User: The target is the BPL/LPL catalytic domain of Deinococcus radiodurans octanoyltransferase, paired with a 65-residue minibinder.

Target sequence: VGGRPTLLLVEHPAVLTLGRKAQEGENIVVTREYLAAQGIDVFAVERGGDVTYHGPGQLVAYAIFPVGRRVRDFLRLLENAVVTALGTLGLPDARPNPGYAGVYVDPREINGKTYDQKICSIGVAIKQNVALHGIGLNVCTNLDHFDLIVPCGLTDTQMTSVQREYDLRGLGSVSMEQAKKALTDAFALTFADYD

Starting binder: MPLKGFALVLDMKTGKITIYNEKELREKAKEILREYPSIKYDASEEGLGLIIMIQDLVEYLALQQ

Predicted structure:
């Protein structure tokens, strides 16, 4: 109960989260009035860096685990768990990207340019003595909402989702319940020996 | 518009899964605030309040490590 490694899976309402140095207009490409009309809240966080999006259809996972001094190894385990879950969901091309955190599927060429296809965001966030290791897996996320922000430094990357990949491959529909089961099973397997 | 989020908590040692609907999550957050009054809680009843309650829950769980 207390002091045990815990995985919290949750769906957030539609929100743009602004990092500690976020600028109220520069990383958001529309007005606050437009966001309100779309039902999208804006929430400032103390975490450094960038704006990001959470919302219905995105499975957020908080891995509340002791991390020790090997943060890179921990991040690799998170990526491996997500890759395993995506394989179970029928996306065997899921893989980490050596140069960037997160999980991707096969890139796509659009108008002669190759775009990496990011399906899961993974990051480390620390807020005062609390380490937050978050996963944002796009299951059936409204991907248009990512167009409301300027992705930091990733001009050749597009966001995708399990549902978008299913649509492209003719695989039908995916549910959040399927994704939750796949991810919980994958974490149980990947972290079985985690101390 | 009502919030559609809910939380699933997996204890990695036992494999036990606890599922909270939004009402249960709000009740859990209130319980935590009574036990740990230093954790700030936004009393908002709307979607932004849910995000804050989830962050408070994450902080509480991390303190249990």
């Amino acid at each position: 109960v207390g002091g045990r490694p815990t995985l919290l899976l949750v769906e957030h309402p539609a929100v743009l989260t602004l990092g500690r140095k976020a600028q109220e207009g520069e990383n958001i490409v529309v007005t606050r009035e437009y966001l309100a009309a779309q039902g999208i809240d804006v929430f400032a966080v103390e975490r450094g860096g960038d704006v990001t999006y959470h919302g219905p259809g995105q499975l957020v996972a908080y891995a509340i685990f002791p991390v020790g001094r090997r943060v890179r190894d921990f991040l690799r385990l998170l990526e491996n768990a997500v890759v395993t879950a995506l394989g179970t969901l029928g996306l065997p091309d899921a893989r980490p990207n050596p140069g960037y955190a997160g999980v991707y599927v096969d890139p796509r060429e659009i108008n002669g340019k190759t775009y990496d296809q990011k399906i899961c965001s993974i990051g480390v966030a620390i807020k005062q003595n609390v380490a937050l290791h978050g996963i944002g897996l796009n299951v059936c996320t409204n991907l248009d909402h990512f167009d409301l922000i300027v992705p930091c430094g990733l001009t050749d990357t597009q966001m995708t989702s399990v549902q978008r990949e299913y649509d492209l491959r003719g695989l039908g529909s995916v549910s959040m319940e399927q994704a939750k089961k796949a991810l919980t099973d994958a974490f149980a397997l990947t972290f079985a020996d985690y101390d | 518009m009502p919030l559609k989020g809910f939380a699933l908590v997996l204890d990695m040692k036992t494999g036990k899964i606890t599922i909270y609907n939004e009402k249960e999550l709000r009740e859990k957050a209130k319980e935590i605030l009574r036990e740990y009054p230093s954790i700030k809680y936004d009393a908002s009843e709307e979607g932004l309040g849910l995000i804050i309650m989830i962050q408070d829950l994450v902080e509480y769980l991390a303190l249990q490590q």

What is the site like?

Reply: It is largely hydrophobic. The binder's first strand pairs with target L7 and L9, while its second helix covers target F43, Y62 and I64. All structures and outcomes here are computed, not measured in an assay.

User: What does K4->R/L50->W/I51->F/I54->V do?

Reply: The modelled interface improves, making this candidate the incumbent, the design that further mutations build on. In the second helix, W50 meets target H12 and P13 and adds hydrogen bonds, where L50 had no lasting contact. F51 trades target P13 for H12, T17 and V45, and V54 trades target V10 for Y62. Loop position 4 stays peripheral. The aromatics plausibly fill more surface, though no mutation is isolated.

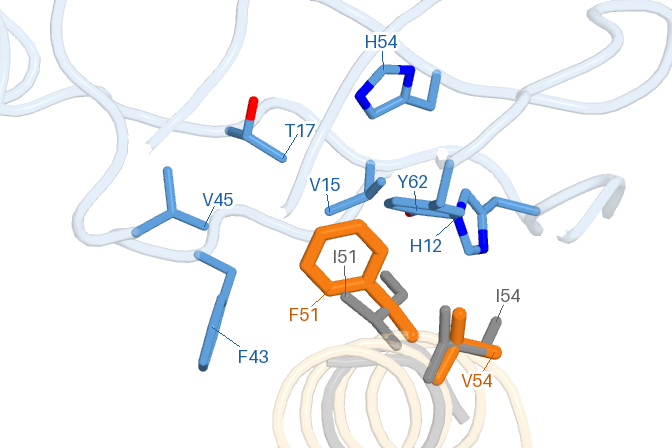
I51->F/I54->V near target H12, F43 and Y62, with old side chains gray, new ones orange and target residues blue. Here and below, any dashes link polar atoms that lie close in one sampled model; the discussion ignores those that don't recur across predictions.

User: And G47->Y/L48->N/E59->W/L61->Q?

Reply: Predicted binding is greatly reduced. In the incumbent, loop residues G47 and L48 lie by target D41, while helical E59 pairs with target K127 and L61 rests on target I64. This candidate cannot be placed reliably, so the cause is uncertain.

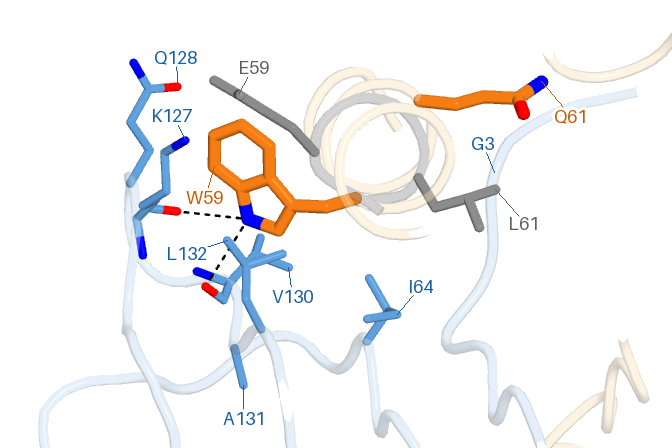
E59->W/L61->Q near target I64 and K127, with the old binder overlaid on the new pose.

User: What about F6->Y/D56->V?

Reply: A large predicted gain makes this the incumbent. Strand residue 6 gives up packing against target E11 and K180, and helical residue 56 has no stable contact in either form. Binder M12 gains target L7 and F187, but the mutated residues' own contacts do not explain the result.

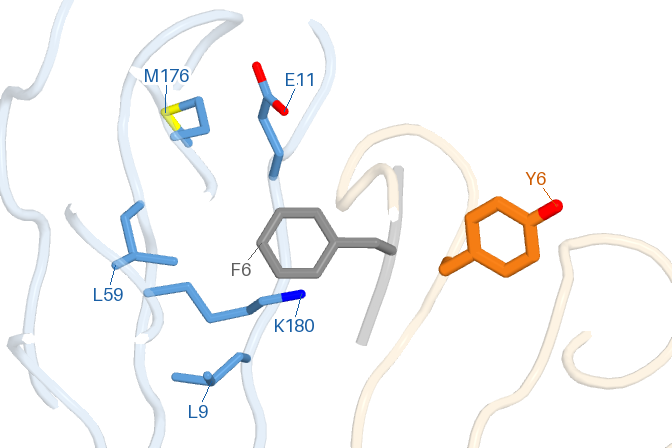
F6->Y beside target L9, E11 and K180.

User: How does L8->F/F51->D fare?

Reply: Predicted binding is about unchanged, so the incumbent stays. F8 keeps the strand pairing while its side chain shifts from target L9 to K180. D51 hydrogen-bonds to target H12, but sheds most of the ring's packing and approaches the like-charged target D41. Opposing effects may cancel.

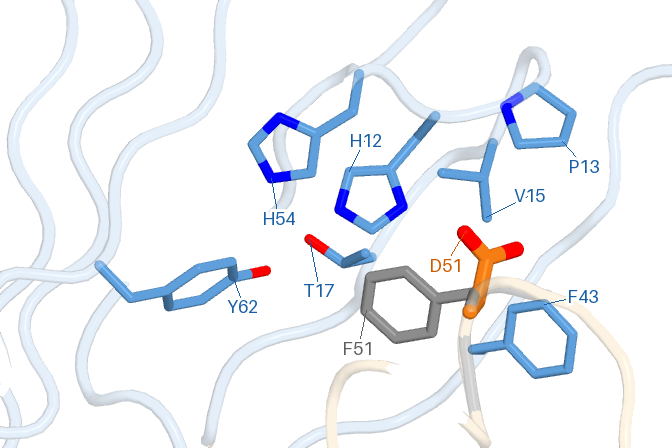
F51->D among target H12, V15 and F43.

User: And R4->K/V54->Q/V58->I/Q65->N?

Reply: The modelled interface deteriorates. K4 lets go of target E11, and Q54 loses target Y62. I58 keeps the same partners, and terminal N65 adds a hydrogen bond to the target backbone. Polar glutamine may suit the hydrophobic patch around binder position 54 poorly.

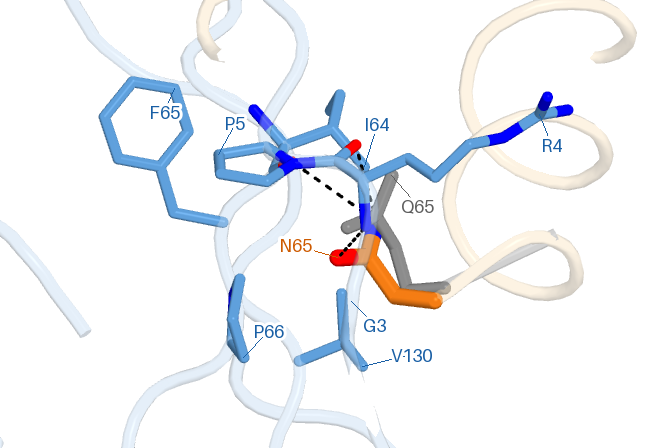
Q65->N near target R4, I64 and V130.

User: What happens with L3->V/M12->S?

Reply: This candidate is less likely to bind, by the model. In the loop after the first strand, S12 still holds target P5 but loses methionine's reach to target L7, F65 and F187. Binder L3 only grazed the surface, so the vacated hydrophobic pocket is the likelier cause.

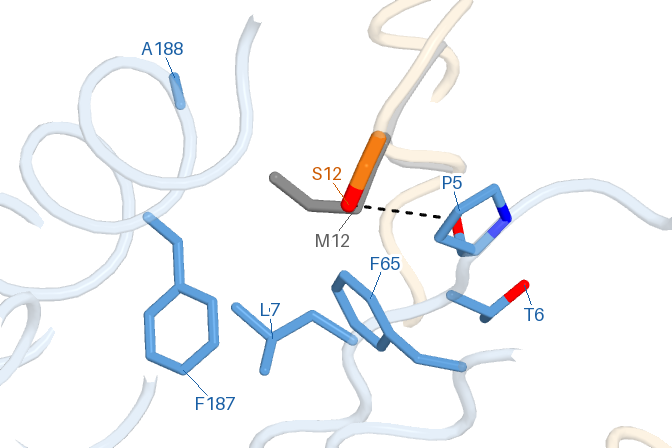
M12->S beside target P5, L7, F65 and F187.

User: And Q55->N/Q65->E?

Reply: The prediction hardly moves. Shorter N55 loses the helix's hydrogen bond to target Y62, and E65 loses one to the backbone of target R4. Neither bond appears essential, though new contacts near the binder's N-terminus may compensate.

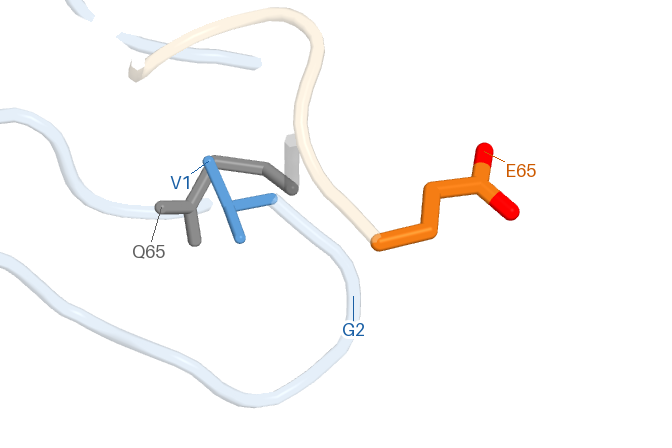
Q65->E near target V1 and G2, with the old binder overlaid on the new pose.

User: What of D11->W/M12->W/K13->Q/Q65->Y?

Reply: It brings a predicted loss. W11 removes the strand's salt bridge to target R4, W12 exchanges target F65 for A188, and Q13 moves from target P5 to G3 and R4. Y65 spreads over more surface, but the lost charge pair or an oversized residue 12 may outweigh that.

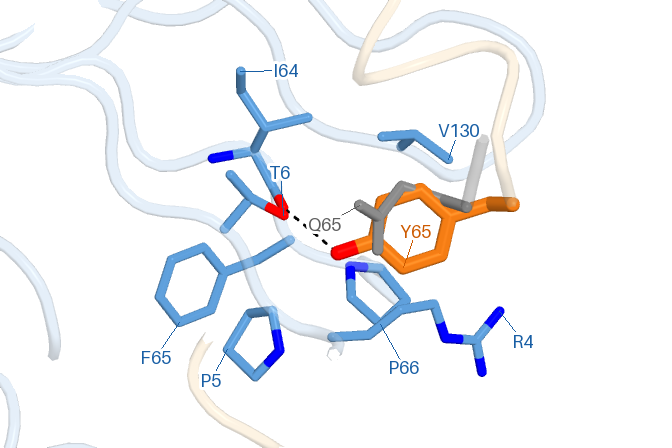
Q65->Y beside target I64, F65 and P66.

User: How about M1->N/Q55->Y/V58->I/Q65->S?

Reply: Predicted binding is slightly reduced. N1 hydrogen-bonds to target E11, Y55 switches from target Y62 to H133, I58 trades target L132 for L8, and S65 preserves glutamine's contacts. Binder W50 and V54 lose contacts, perhaps because larger neighbors nudge the helix.

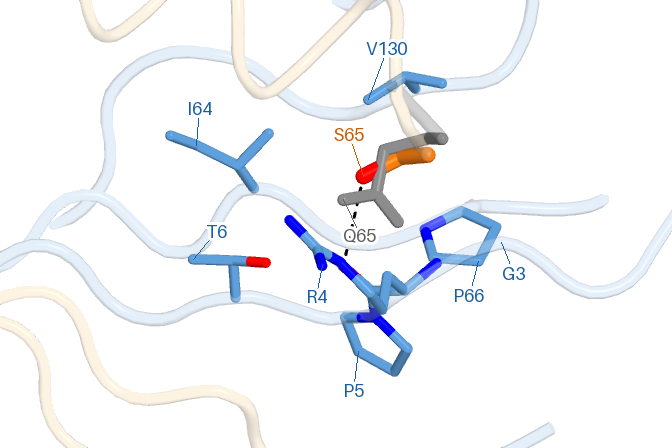
Q65->S near target R4 and V130.

User: And M12->I/E22->K/F51->Y/A62->V?

Reply: The modelled interface holds about level. I12 and Y51 keep their predecessors' partners, suggesting that similar hydrophobic or aromatic shapes suffice. Helical V62 adds target V130, while residue 22 in the first helix stays off the interface.

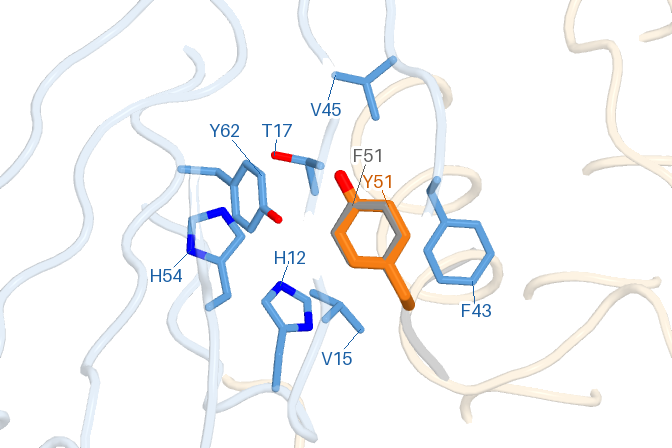
F51->Y among target V15, F43 and V45.

User: What does M12->D/Q65->A do?

Reply: The predicted loss is large. D12 keeps its backbone bond to target P5 but abandons target L7, F65 and F187, and A65 loses the bond to target R4. Since E65 lost that bond with little effect, a charge at the hydrophobic pocket is the stronger suspect.

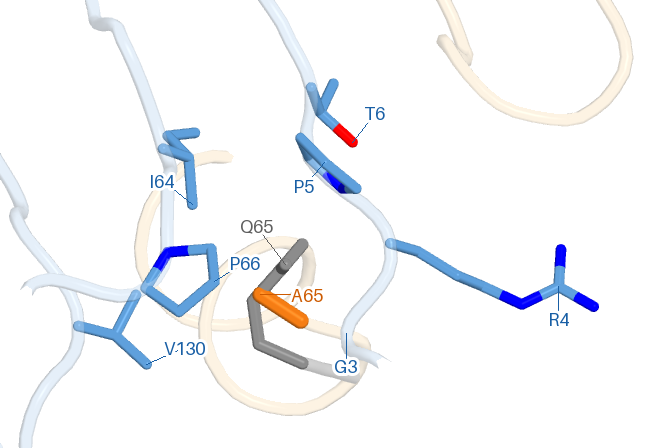
Q65->A near target R4 and V130.

User: And M1->Q/L8->F?

Reply: Predicted binding is improved, and this becomes the incumbent. Q1 remains marginal. F8 again shifts its packing from target L9 to K180, while binder L3 settles against target M176 and K180. Better coverage of that target helix may explain it, which would suggest that F51->D masked a benefit earlier.

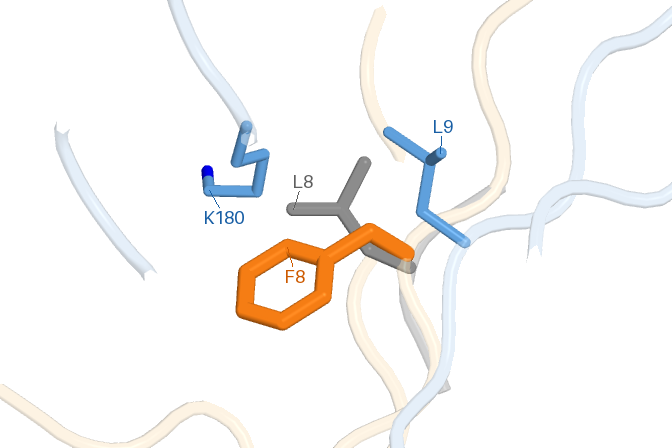
L8->F beside target L9 and K180.

User: What about K16->E/E27->K/Y36->N/G49->T?

Reply: Little changes in the prediction. Binder positions 16, 27 and 36 remain off the interface, and loop residue T49 merely brushes target D41 and F43. The salt bridge from binder D11 disappears without evident cost.

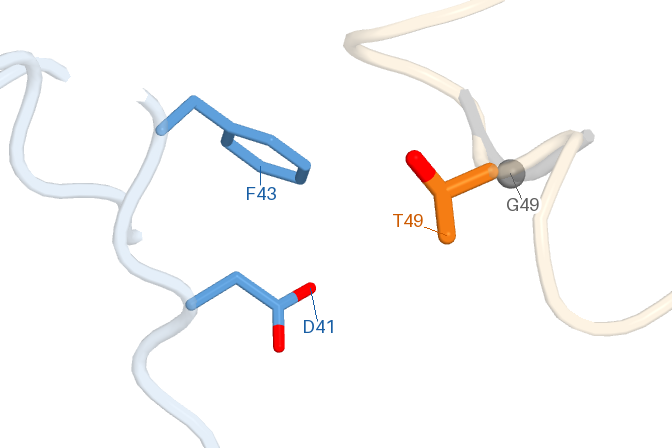
G49->T near target D41 and F43.

User: And Y6->R/G49->T?

Reply: It is about as likely to bind as the incumbent, by the model. Like tyrosine, R6 only skims target L9 and V10, and T49 scarcely reaches target F43. Tyrosine itself therefore seems unnecessary at position 6.

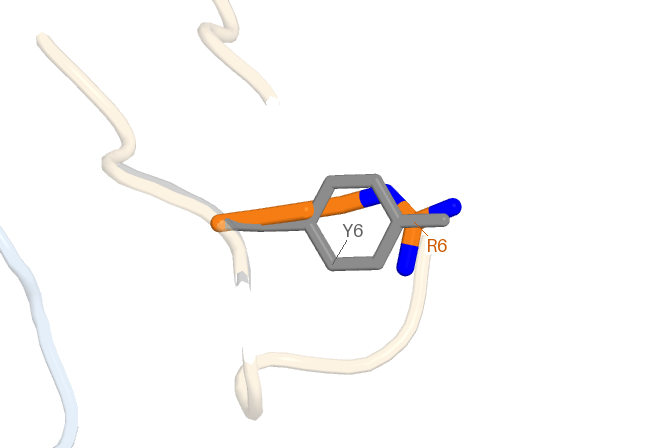
Y6->R, with no target residue close enough to draw.

User: How does P2->N/R4->L/F51->Y/L63->E fare?

Reply: Predicted binding is essentially unchanged. L4 retains the backbone bond to target E11 and adds target H12 and P56, while Y51 again matches phenylalanine's packing. N2 stays at the fringe, and helical position 63 has no lasting partner either way.

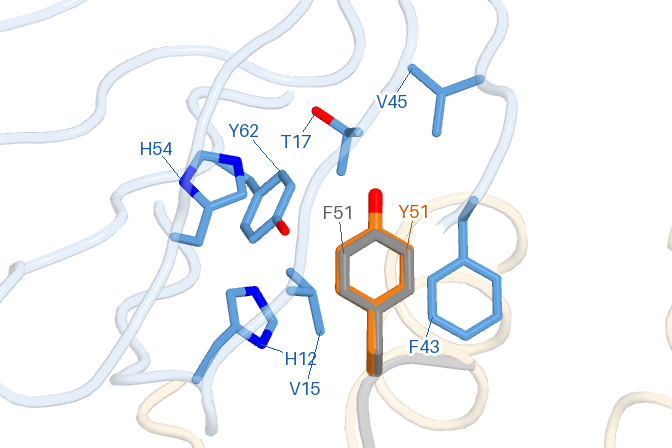
F51->Y beside target H12, T17 and F43.

User: And P2->S/E35->K?

Reply: There is no clear predicted gain or loss. S2 gains a hydrogen bond to target E11 as binder W50 loses its own, possibly an even trade. Position 35, in the first helix, remains uninvolved.

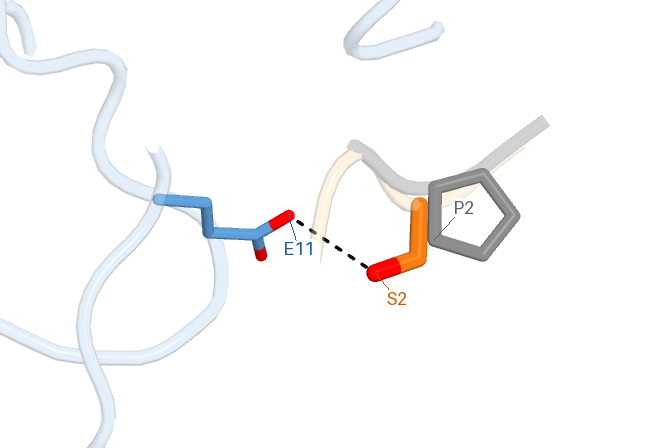
P2->S beside target E11.

User: Which design is best overall?

Reply: The incumbent carrying M1->Q/K4->R/F6->Y/L8->F/L50->W/I51->F/I54->V/D56->V. Its predicted binding is far better than the start's, with a confidently modelled interface.

Final binder: QPLRGYAFVLDMKTGKITIYNEKELREKAKEILREYPSIKYDASEEGLGWFIMVQVLVEYLALQQ

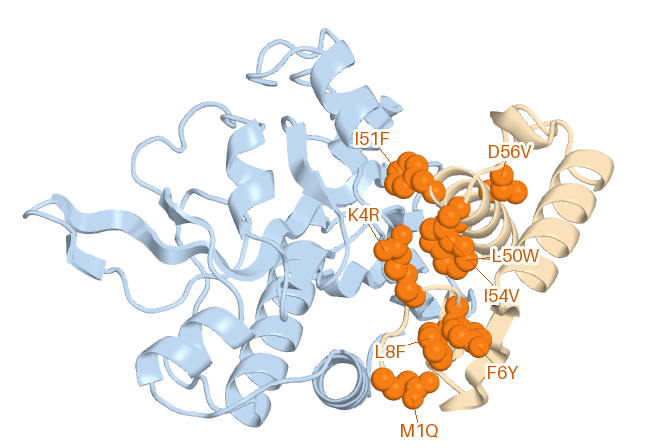
The final complex, with the target pale blue, the binder pale orange and mutated side chains as orange spheres.

User: What does this target want from a binder?

Reply: The predictions favor backbone pairing through binder positions 8, 10 and 12, with phenylalanine at 8 and methionine or isoleucine at 12 reaching target L7, F65 and F187. On the binder's second helix, they favor tryptophan at 50, an aromatic at 51 and compact valines at 54 and 58, alongside E59 and L61. F6->Y/D56->V is favored as a pair, for unclear reasons.

They disfavor candidates with a small polar, acidic or very bulky residue at 12, glutamine at 54, or joint replacement of 47, 48, 59 and 61. Because the mutations come in groups, each single-position preference remains an inference.